The target is the ribbon-helix-helix domain-containing protein from Xanthobacter.

Target sequence (its residues carry no prefix): MSPKTPHEQAKQNRRSELKRSVVVAGRKTSVTLEAPFWEALQDIARERAVTATGLVNEINAHRATTNLSAAIRIYVLDYYRAQVRSLRATRPHAS

Starting antibody Fv (heavy chain H: and light chain L:, each numbered sequentially): VH: QVQLVQSGAEVKKPGASVKVSCKASGYTYTIHVMHWVRQAPGQRPEWMGWIRLDDGKTKYSQKFQDRVNLTRDTSASTVFMELINLRFEDTAIYYCIRGFFGAPWGQGTLVTVSS VL: EIVLTQSPLSLPVTLGQPASISCRSSQDLLDDFGDTYLNWFQQRPGQSPRRLIYKASYLDSGVPDRFSGSGSGTDFTLRISRVEAEDIGVYYCMQLVNSIITFGQGTRLEIK

Predicted structure:
């Protein structure tokens, strides 16, 4: 009987908030996000050929009004909402 | 569905150049990168570089950096890979791939270099 | 440059039996978040490669759960719990640390 894989362990952690230390603007910064947001952030970073830390710094540099965790969640949401709007606009069967 | 459609097969002589296009269906992909990978017959895939569509930033494999040029036309949702000074060993299928590698690859473009 | 070394390079198996493919990296593939940027691809004859596993152990959408990935650091394994005829092809590990991509040599899976 094999021990749990990293994949299985990650699934079990999907619902909890995870705190990670991220270097932001040259300082270690504590960021707390639910696992699906960490996963989405990493997926977007790979799609854009940046590190997850690099993407966090991009989001931080362009945020205006919210804390960093909130800015990240909004970024992830906006990213995928734009994808959904684009896909619906291009599909002949969406109407 | 999102698809990557590449230009057709090419036959070239040594010393010539080739320019392969890759057109994406969809209009929100402009912030991600497009990779180019080639595969010679019986060989592993070999990464050539990527271009980021929103700003045109590129990164090239050290092997290809002196001979490959990646460009894009954002209004046409199209990227281009140009390889110059072709050699016989450049005979391969050339693929464009969305930056996550999880989406289906482009259909491939066979480039044959022969005298 | 990060080198990926696969073994075996040729893997004949009997239908219904398990198969295991190894990939060893010349460098640690962990990022600063503890995630591993190792992927597994399947290339069926005459087709482009298809991703099976990402981040060493995550199963891609639409991939049968008889496929699994494990490992961390420098040593990684792709397992097929019960080989089916459609599994014929070449399997590649691939890494993309710092957005520089390399592939293993490939493992050709053949049905006896």
């Amino acid at each position: 009987m094999s021990p749990k894989t990293p994949h299985e362990q990650a699934k079990q952690n999907r619902r909890s908030e995870l705190k990670r230390s991220v270097v932001v603007a040259g300082r270690k910064t504590s960021v707390t996000l639910e696992a699906p947001f960490w996963e989405a952030l990493q997926d977007i970073a790979r799609e854009r050929a940046v590190t997850a830390t690099g993407l966090v710094n991009e989001i931080n540099a362009h945020r205006a009004t919210t804390n960093l965790s909130a800015a990240i969640r909004i970024y992830v949401l906006d990213y995928y909402r734009a994808q959904v709007r684009s896909l619906r606009a291009t599909r002949p069967h969406a109407s | 569905q999102v698809q990557l459609v590449q230009s057709g097969a090419e036959v070239k002589k040594p010393g010539a150049s080739v320019k392969v296009s890759c057109k994406a269906s969809g209009y929100t992909y402009t912030i991600h990168v497009m990779h180019w990978v080639r595969q010679a017959p019986g060989q592993r895939p070999e990464w050539m570089g990527w271009i980021r569509l929103d700003d045109g930033k590129t990164k090239y494999s050290q092997k290809f950096q002196d001979r490959v040029n990646l460009t894009r036309d954002t209004s046409a949702s199209t990227v281009f890979m140009e390889l110059i000074n072709l050699r016989f060993e450049d005979t391969a299928i050339y693929y464009c791939i969305r930056g996550f590698f999880g989406a289906p690859w482009g259909q491939g473009t066979l480039v044959t270099v022969s005298s | 440059e990060i080198v990926l070394t696969q073994s075996p390079l040729s893997l004949p198996v009997t239908l219904g039996q398990p198969a295991s493919i190894s990939c060893r990296s010349s460098q640690d593939l962990l990022d600063d978040f503890g995630d591993t940027y190792l992927n597994w691809f399947q290339q069926r004859p005459g087709q482009s490669p298809r991703r099976l596993i990402y981040k060493a152990s995550y199963l891609d959408s639409g991939v049968p759960d008889r496929f699994s990935g494990s490992g961390s650091g420098t040593d990684f394994t792709l397992r097929i719990s019960r080989v089916e005829a459609e599994d014929i092809g070449v399997y590649y590990c691939m890494q993309l640390v710092n957005s520089i991509i390399t592939f293993g040599q490939g493992t050709r899976l053949e049905i006896k």

All structures and outcomes here are computed, so each verdict reflects a model's prediction and not a laboratory measurement.

Is the H:G99→V mutant predicted to bind better than the starting design? Yes, it is predicted to be better. In CDR-H3, the glycine only grazes R46 and E47, and the valine makes no lasting contact with the target, so direct contacts do not explain the gain. Valine allows far fewer backbone conformations than glycine and may steady the loop between H:R98 and H:F100, which both reach E47. This mutant becomes the parent, the design on which further changes are made.

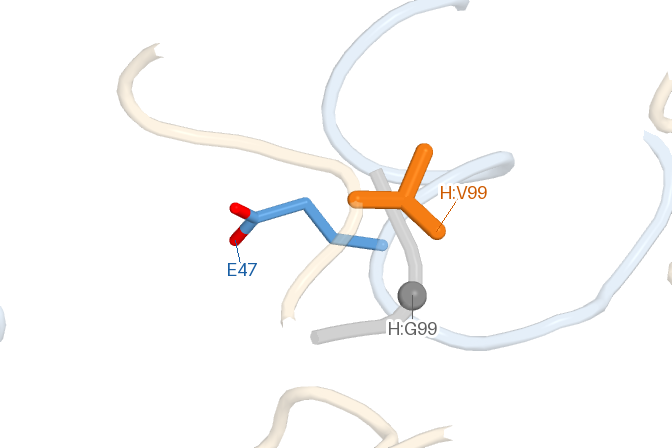
H:G99→V beside target E47, with the old side chain in gray, the new one in orange and target residues in blue. Here and below, any dashes link polar atoms that lie close in one sampled model; the description keeps to bonds found in a majority of the models.

What is L:Y37→N likely to do to binding? Probably very little. The CDR-L1 tyrosine lies against R46 and hydrogen-bonds to it, while the shorter asparagine hardly reaches it. The hydrogen bonds from L:D32 to T53 also disappear, as does the contact of H:F100 with D43. These losses carry no clear predicted cost, which suggests that a small, neutral polar residue is tolerated here. The parent keeps its tyrosine.

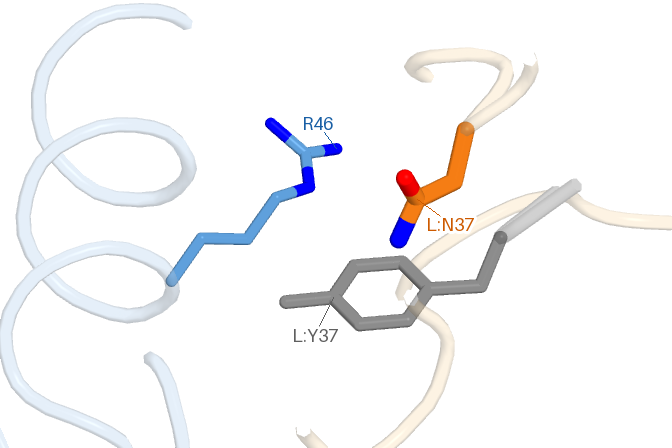
L:Y37→N, shown with target R46.

Is binding gained or reduced with H:F100→A, L:D32→V and L:Y37→I together? It is predicted to be greatly reduced. In the parent, H:F100 in CDR-H3 rests against D43, E47 and Y80, while in CDR-L1, L:D32 hydrogen-bonds to T53 and L:Y37 to R46. The mutant cannot be placed on the target with any confidence, so its contacts are unknown. Removing two aromatic rings and the hydrogen-bonding groups at once may be too much, but no single change can be blamed. None is kept.

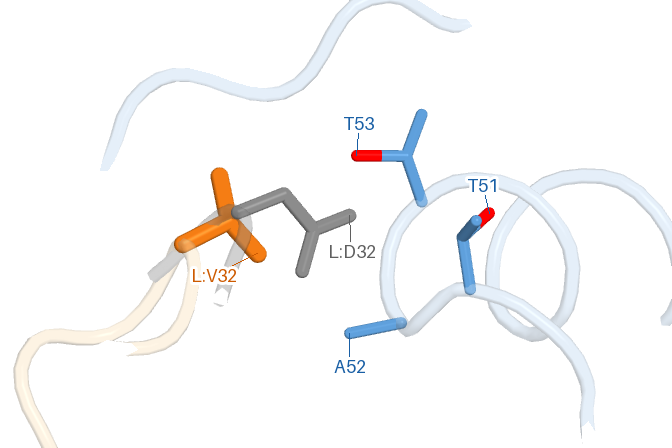
L:D32→V, shown with target T51, A52 and T53.

Is H:F100→D alone predicted to make a better binder? No, the two are predicted to be comparable. The aspartate still touches E47, but it loses the ring's contact with Y80 and brings a negative charge close to D43. Elsewhere, the salt bridge from L:D31 to R46 is lost and the H:G26 backbone gains a hydrogen bond to T90. An acid looks ill suited to this acidic patch, so the even result suggests that the ring is not essential. The phenylalanine stays.

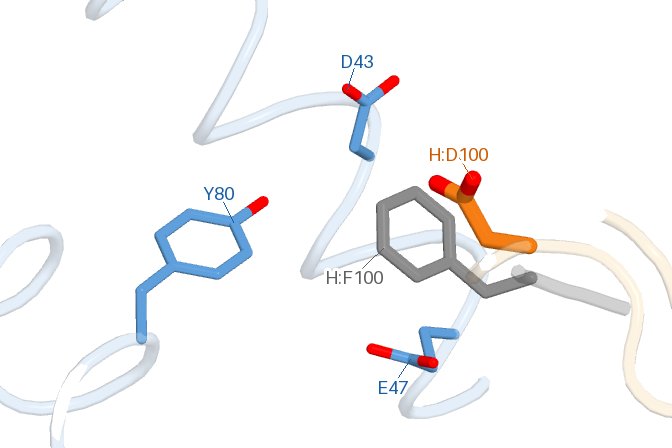
H:F100→D, shown with target D43, E47 and Y80.

How is H:H32→F likely to affect binding? It is likely to weaken it. Both rings sit against E47 from CDR-H1, so the contacts alone do not account for the drop. One possibility is that the polar histidine is a better neighbor for a carboxylate than a ring made only of carbon and hydrogen. The parent retains histidine.

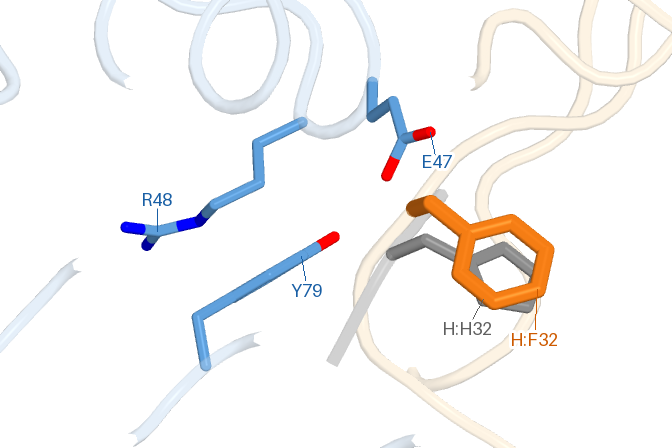
H:H32→F, shown with target E47, R48 and Y79.

Does L:D35→T gain or lose binding? The prediction is a gain. The CDR-L1 aspartate only brushes Q42 and R46 in the parent, whereas the threonine hydrogen-bonds to Q42. Nearby, L:Y37 gains contact with Q42 and a hydrogen bond to the D43 backbone, and the H:Y29 backbone bonds to S86. A small neutral residue may settle against this helix more easily than an acid, given that the helix carries E39 and D43. This mutant is the new parent.

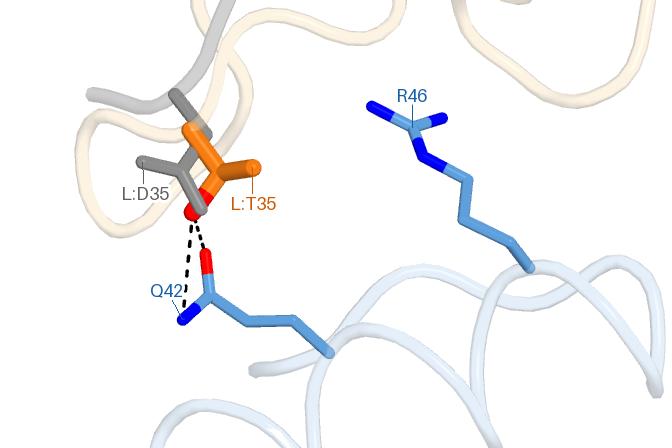
L:D35→T, shown with target Q42 and R46.

Is the mutant with H:Y27→N, H:F100→Y and L:S99→R predicted to be the better binder? No, it is predicted to be far worse. In CDR-H1, H:Y27 skims S86, L87 and T90, and the asparagine makes a backbone hydrogen bond to S86, though H:Y29 loses its own. The tyrosine at H:100 keeps the phenylalanine's contact with R46 but gives up D43 and E47. In CDR-L3, the arginine touches A49 as the serine does, while adding bulk and positive charge to a region that holds R46 and R48. Either of these last two changes could be costly, but their effects cannot be separated. All three are dropped.

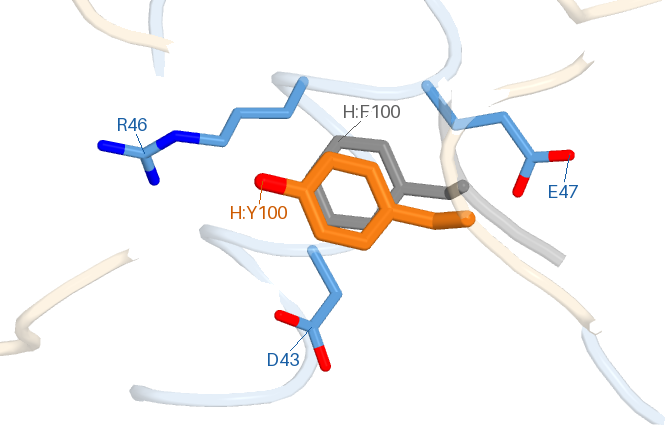
H:F100→Y, shown with target D43, R46 and E47.

What should H:W50→I do to binding? It is expected to diminish it sharply. The CDR-H2 tryptophan lies against A49, in a loop between target helices, and the isoleucine scarcely reaches that residue. H:V33 gains contact with E47, while H:Y29 loses its bond to S86. Alanine offers just a methyl group, and a broad ring probably covers it in a way that a shorter, branched chain cannot. The tryptophan stays.

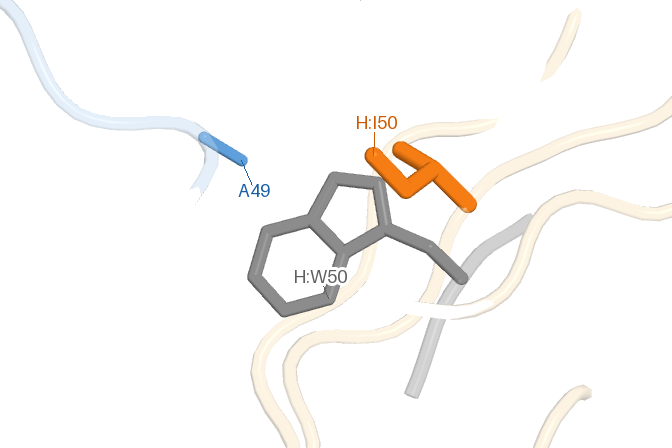
H:W50→I, shown with target A49.

Is binding gained or reduced with L:T35→P? Neither, as it is predicted to be about unchanged. Proline has no hydroxyl, but it still hydrogen-bonds to Q42 through its backbone. Other contacts shift: H:T28 bonds to S86 and L:F33 reaches T53, while L:F33 leaves R20, L:Y37 leaves Q42 and H:F100 leaves D43. Threonine and proline are both compact, uncharged and bonded to Q42, which may matter more than the hydroxyl itself. The parent keeps threonine.

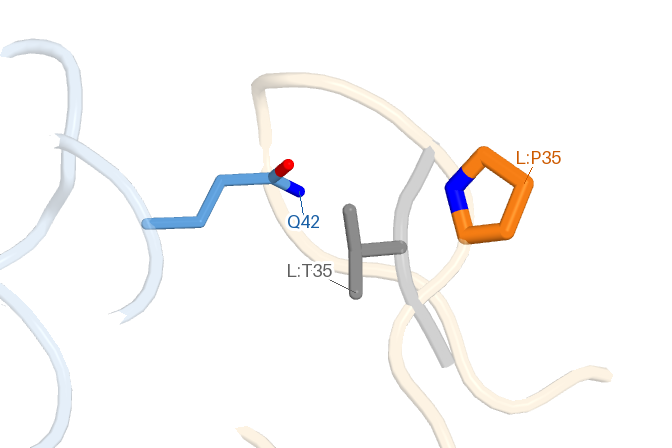
L:T35→P, shown with target Q42.

Is L:D32→L predicted to improve on the parent? No, it is predicted to be worse. The aspartate hydrogen-bonds to both the backbone and the side chain of T53, and the leucine holds no stable contact with the target. A new bond from L:S99 to the R46 backbone does not appear to compensate. T53 lies near the start of a helix, where exposed backbone NH groups tend to welcome a carboxylate, and leucine cannot accept hydrogen bonds through its side chain. The aspartate remains.

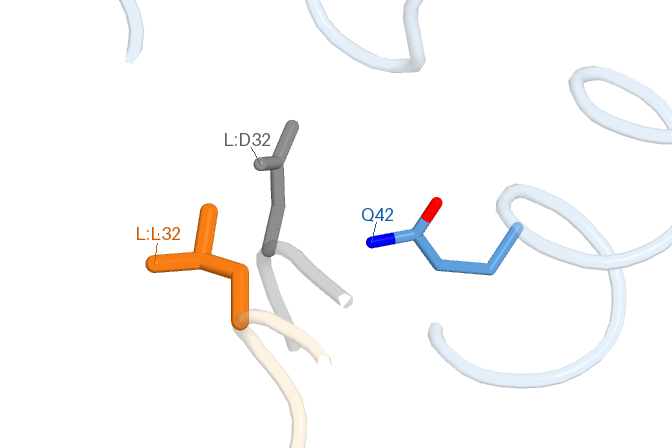
L:D32→L near target Q42, with the old binder laid onto the new pose.

What is L:L96→I likely to do to binding? Most likely nothing of note. The CDR-L3 leucine hydrogen-bonds to R46 through its backbone, and the isoleucine has only a glancing contact with it. The two side chains match in size and hydrophobicity, and the lost bond seems to count for little, perhaps because L:D31 and L:Y37 also engage R46. The leucine is retained.

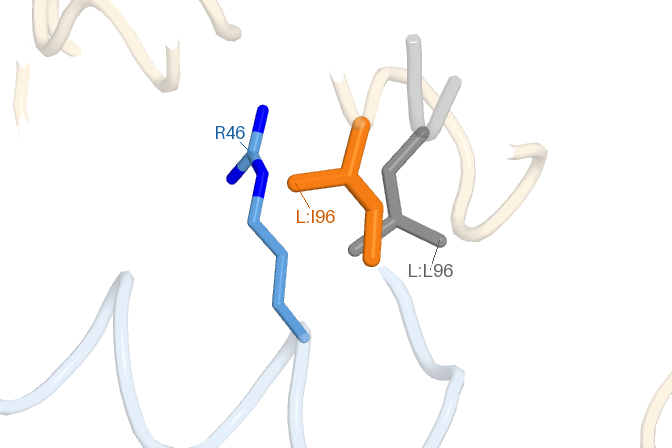
L:L96→I, shown with target R46.

Does binding rise or fall with H:W50→F? Neither, according to the prediction. Phenylalanine rests against A49 just as tryptophan does. Set beside the isoleucine mutant, this suggests that the position needs a flat aromatic face, but not tryptophan's second ring or its NH group. With no gain on offer, the parent keeps tryptophan.

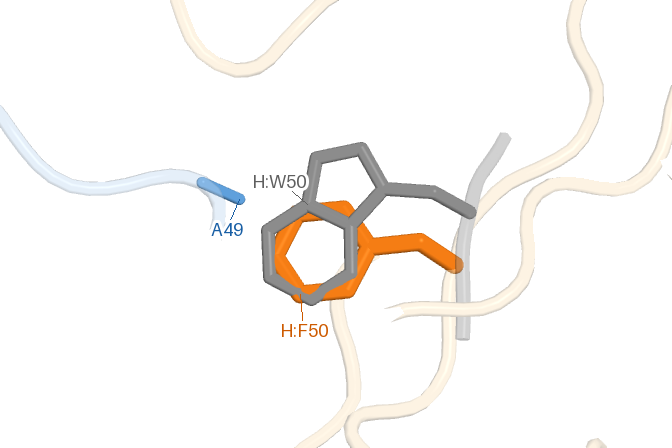
H:W50→F, shown with target A49.

Is the H:R98→V mutant predicted to be the better binder? No, it is predicted to be worse. From the base of CDR-H3, the arginine forms a salt bridge with E47 and a hydrogen bond with Q83, and the short, nonpolar valine makes neither. Although H:H32 gains contact with R48, H:V33 loses its backbone bond to E47, H:R52 loses its bond to the R48 backbone, and H:I31 leaves Y79. The arginine therefore seems to help hold the heavy chain in register with this helix end, and it stays.

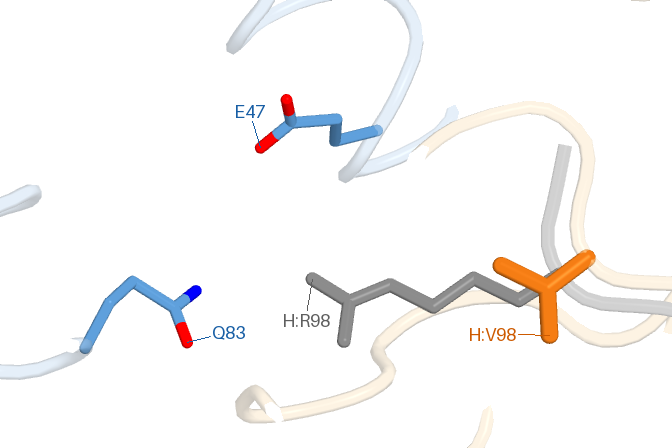
H:R98→V, shown with target E47 and Q83.

What effect is L:Y37→R likely to have on binding? It is likely to diminish it greatly. In this parent, the tyrosine lies along Q42 and R46 and hydrogen-bonds to the side chain and backbone of D43. The arginine forms a salt bridge with D43, but it also presses a positive charge against R46. L:D31 loses its salt bridge to R46, and H:Y29 its bond to S86. Since asparagine is tolerated here in an earlier parent, the added charge is a likelier cause than the missing ring. The change is discarded.

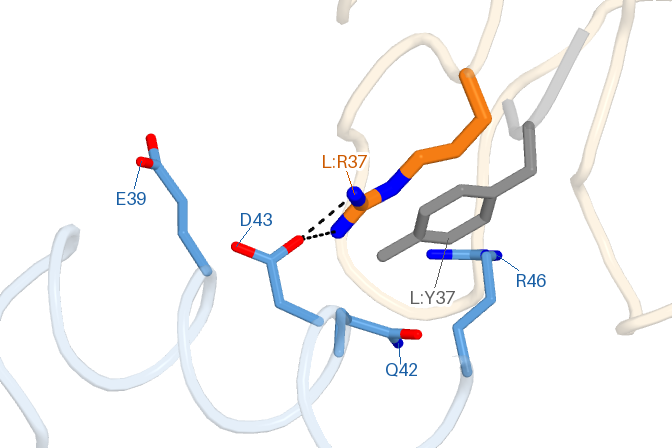
L:Y37→R, shown with target E39, Q42, D43 and R46.

Is binding gained or reduced with H:T28→L, H:I31→G and L:Y58→R together? It is predicted to be gained. In CDR-L2, the tyrosine has no regular partner on the target, whereas the arginine forms a salt bridge with E39. The CDR-H1 changes give up contacts. H:T28 touches T90 and bonds to S86 through its backbone, and the leucine does neither. H:I31 rests on Y79, while the glycine only skims R48, and H:Y29 also lets go of S86. The salt bridge is a plausible source of the gain, but no mutant tests it alone. All three changes are carried forward.

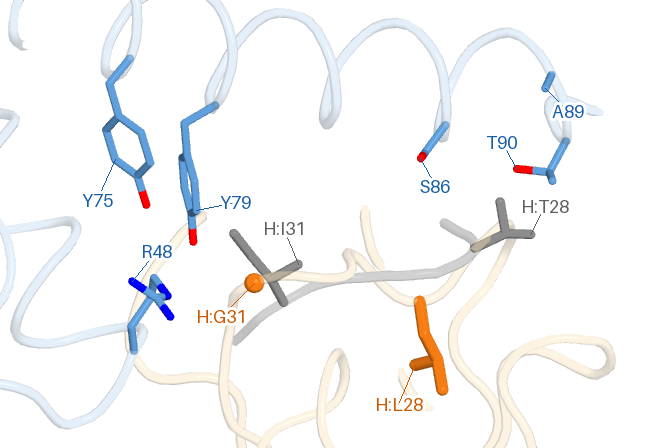
H:T28→L and H:I31→G, shown with target R48, Y75, Y79, S86, A89 and T90.

The best design overall thus carries H:T28→L, H:I31→G, H:G99→V, L:D35→T and L:Y58→R. It is predicted to bind far better than the starting design, and its interface is modelled with moderate confidence.

Final sequence: VH: QVQLVQSGAEVKKPGASVKVSCKASGYLYTGHVMHWVRQAPGQRPEWMGWIRLDDGKTKYSQKFQDRVNLTRDTSASTVFMELINLRFEDTAIYYCIRVFFGAPWGQGTLVTVSS VL: EIVLTQSPLSLPVTLGQPASISCRSSQDLLDDFGTTYLNWFQQRPGQSPRRLIYKASRLDSGVPDRFSGSGSGTDFTLRISRVEAEDIGVYYCMQLVNSIITFGQGTRLEIK

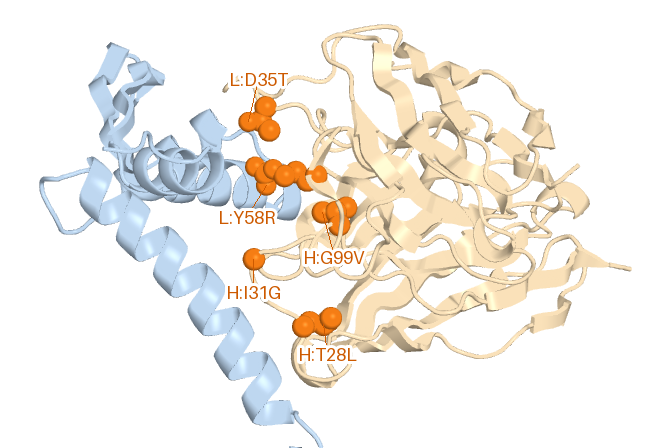
The whole final complex, with the target in pale blue, the binder in pale orange and side chains that differ from the start as orange spheres.

For this target, the predictions favor a binder that follows the helix from E39 to R48 and covers the residues just beyond it. They favor arginine at H:98 for E47 and Q83, histidine over phenylalanine at H:32, and an aromatic ring at H:50 over A49. On the light chain, they favor aspartate at L:32 for T53 and a compact, uncharged residue at L:35 for Q42. Valine is preferred to glycine at H:99, possibly for loop shape, and arginine at L:58 opposite E39 is promising, though only as part of a combination. The final model also has L:D31 paired with R46, L:K55 paired with D43, and L:F33 among R20, V22, W38, Q42 and A52, but none of these is tested by a change.

The predictions leave some freedom at H:100 and L:96, and the CDR-H1 contacts with S86 and T90 appear dispensable. They argue against a positive charge at L:37 beside R46, even one that pairs with D43. They also disfavor replacing the ring at H:50, or the charged groups at H:98 and L:32, with aliphatic side chains.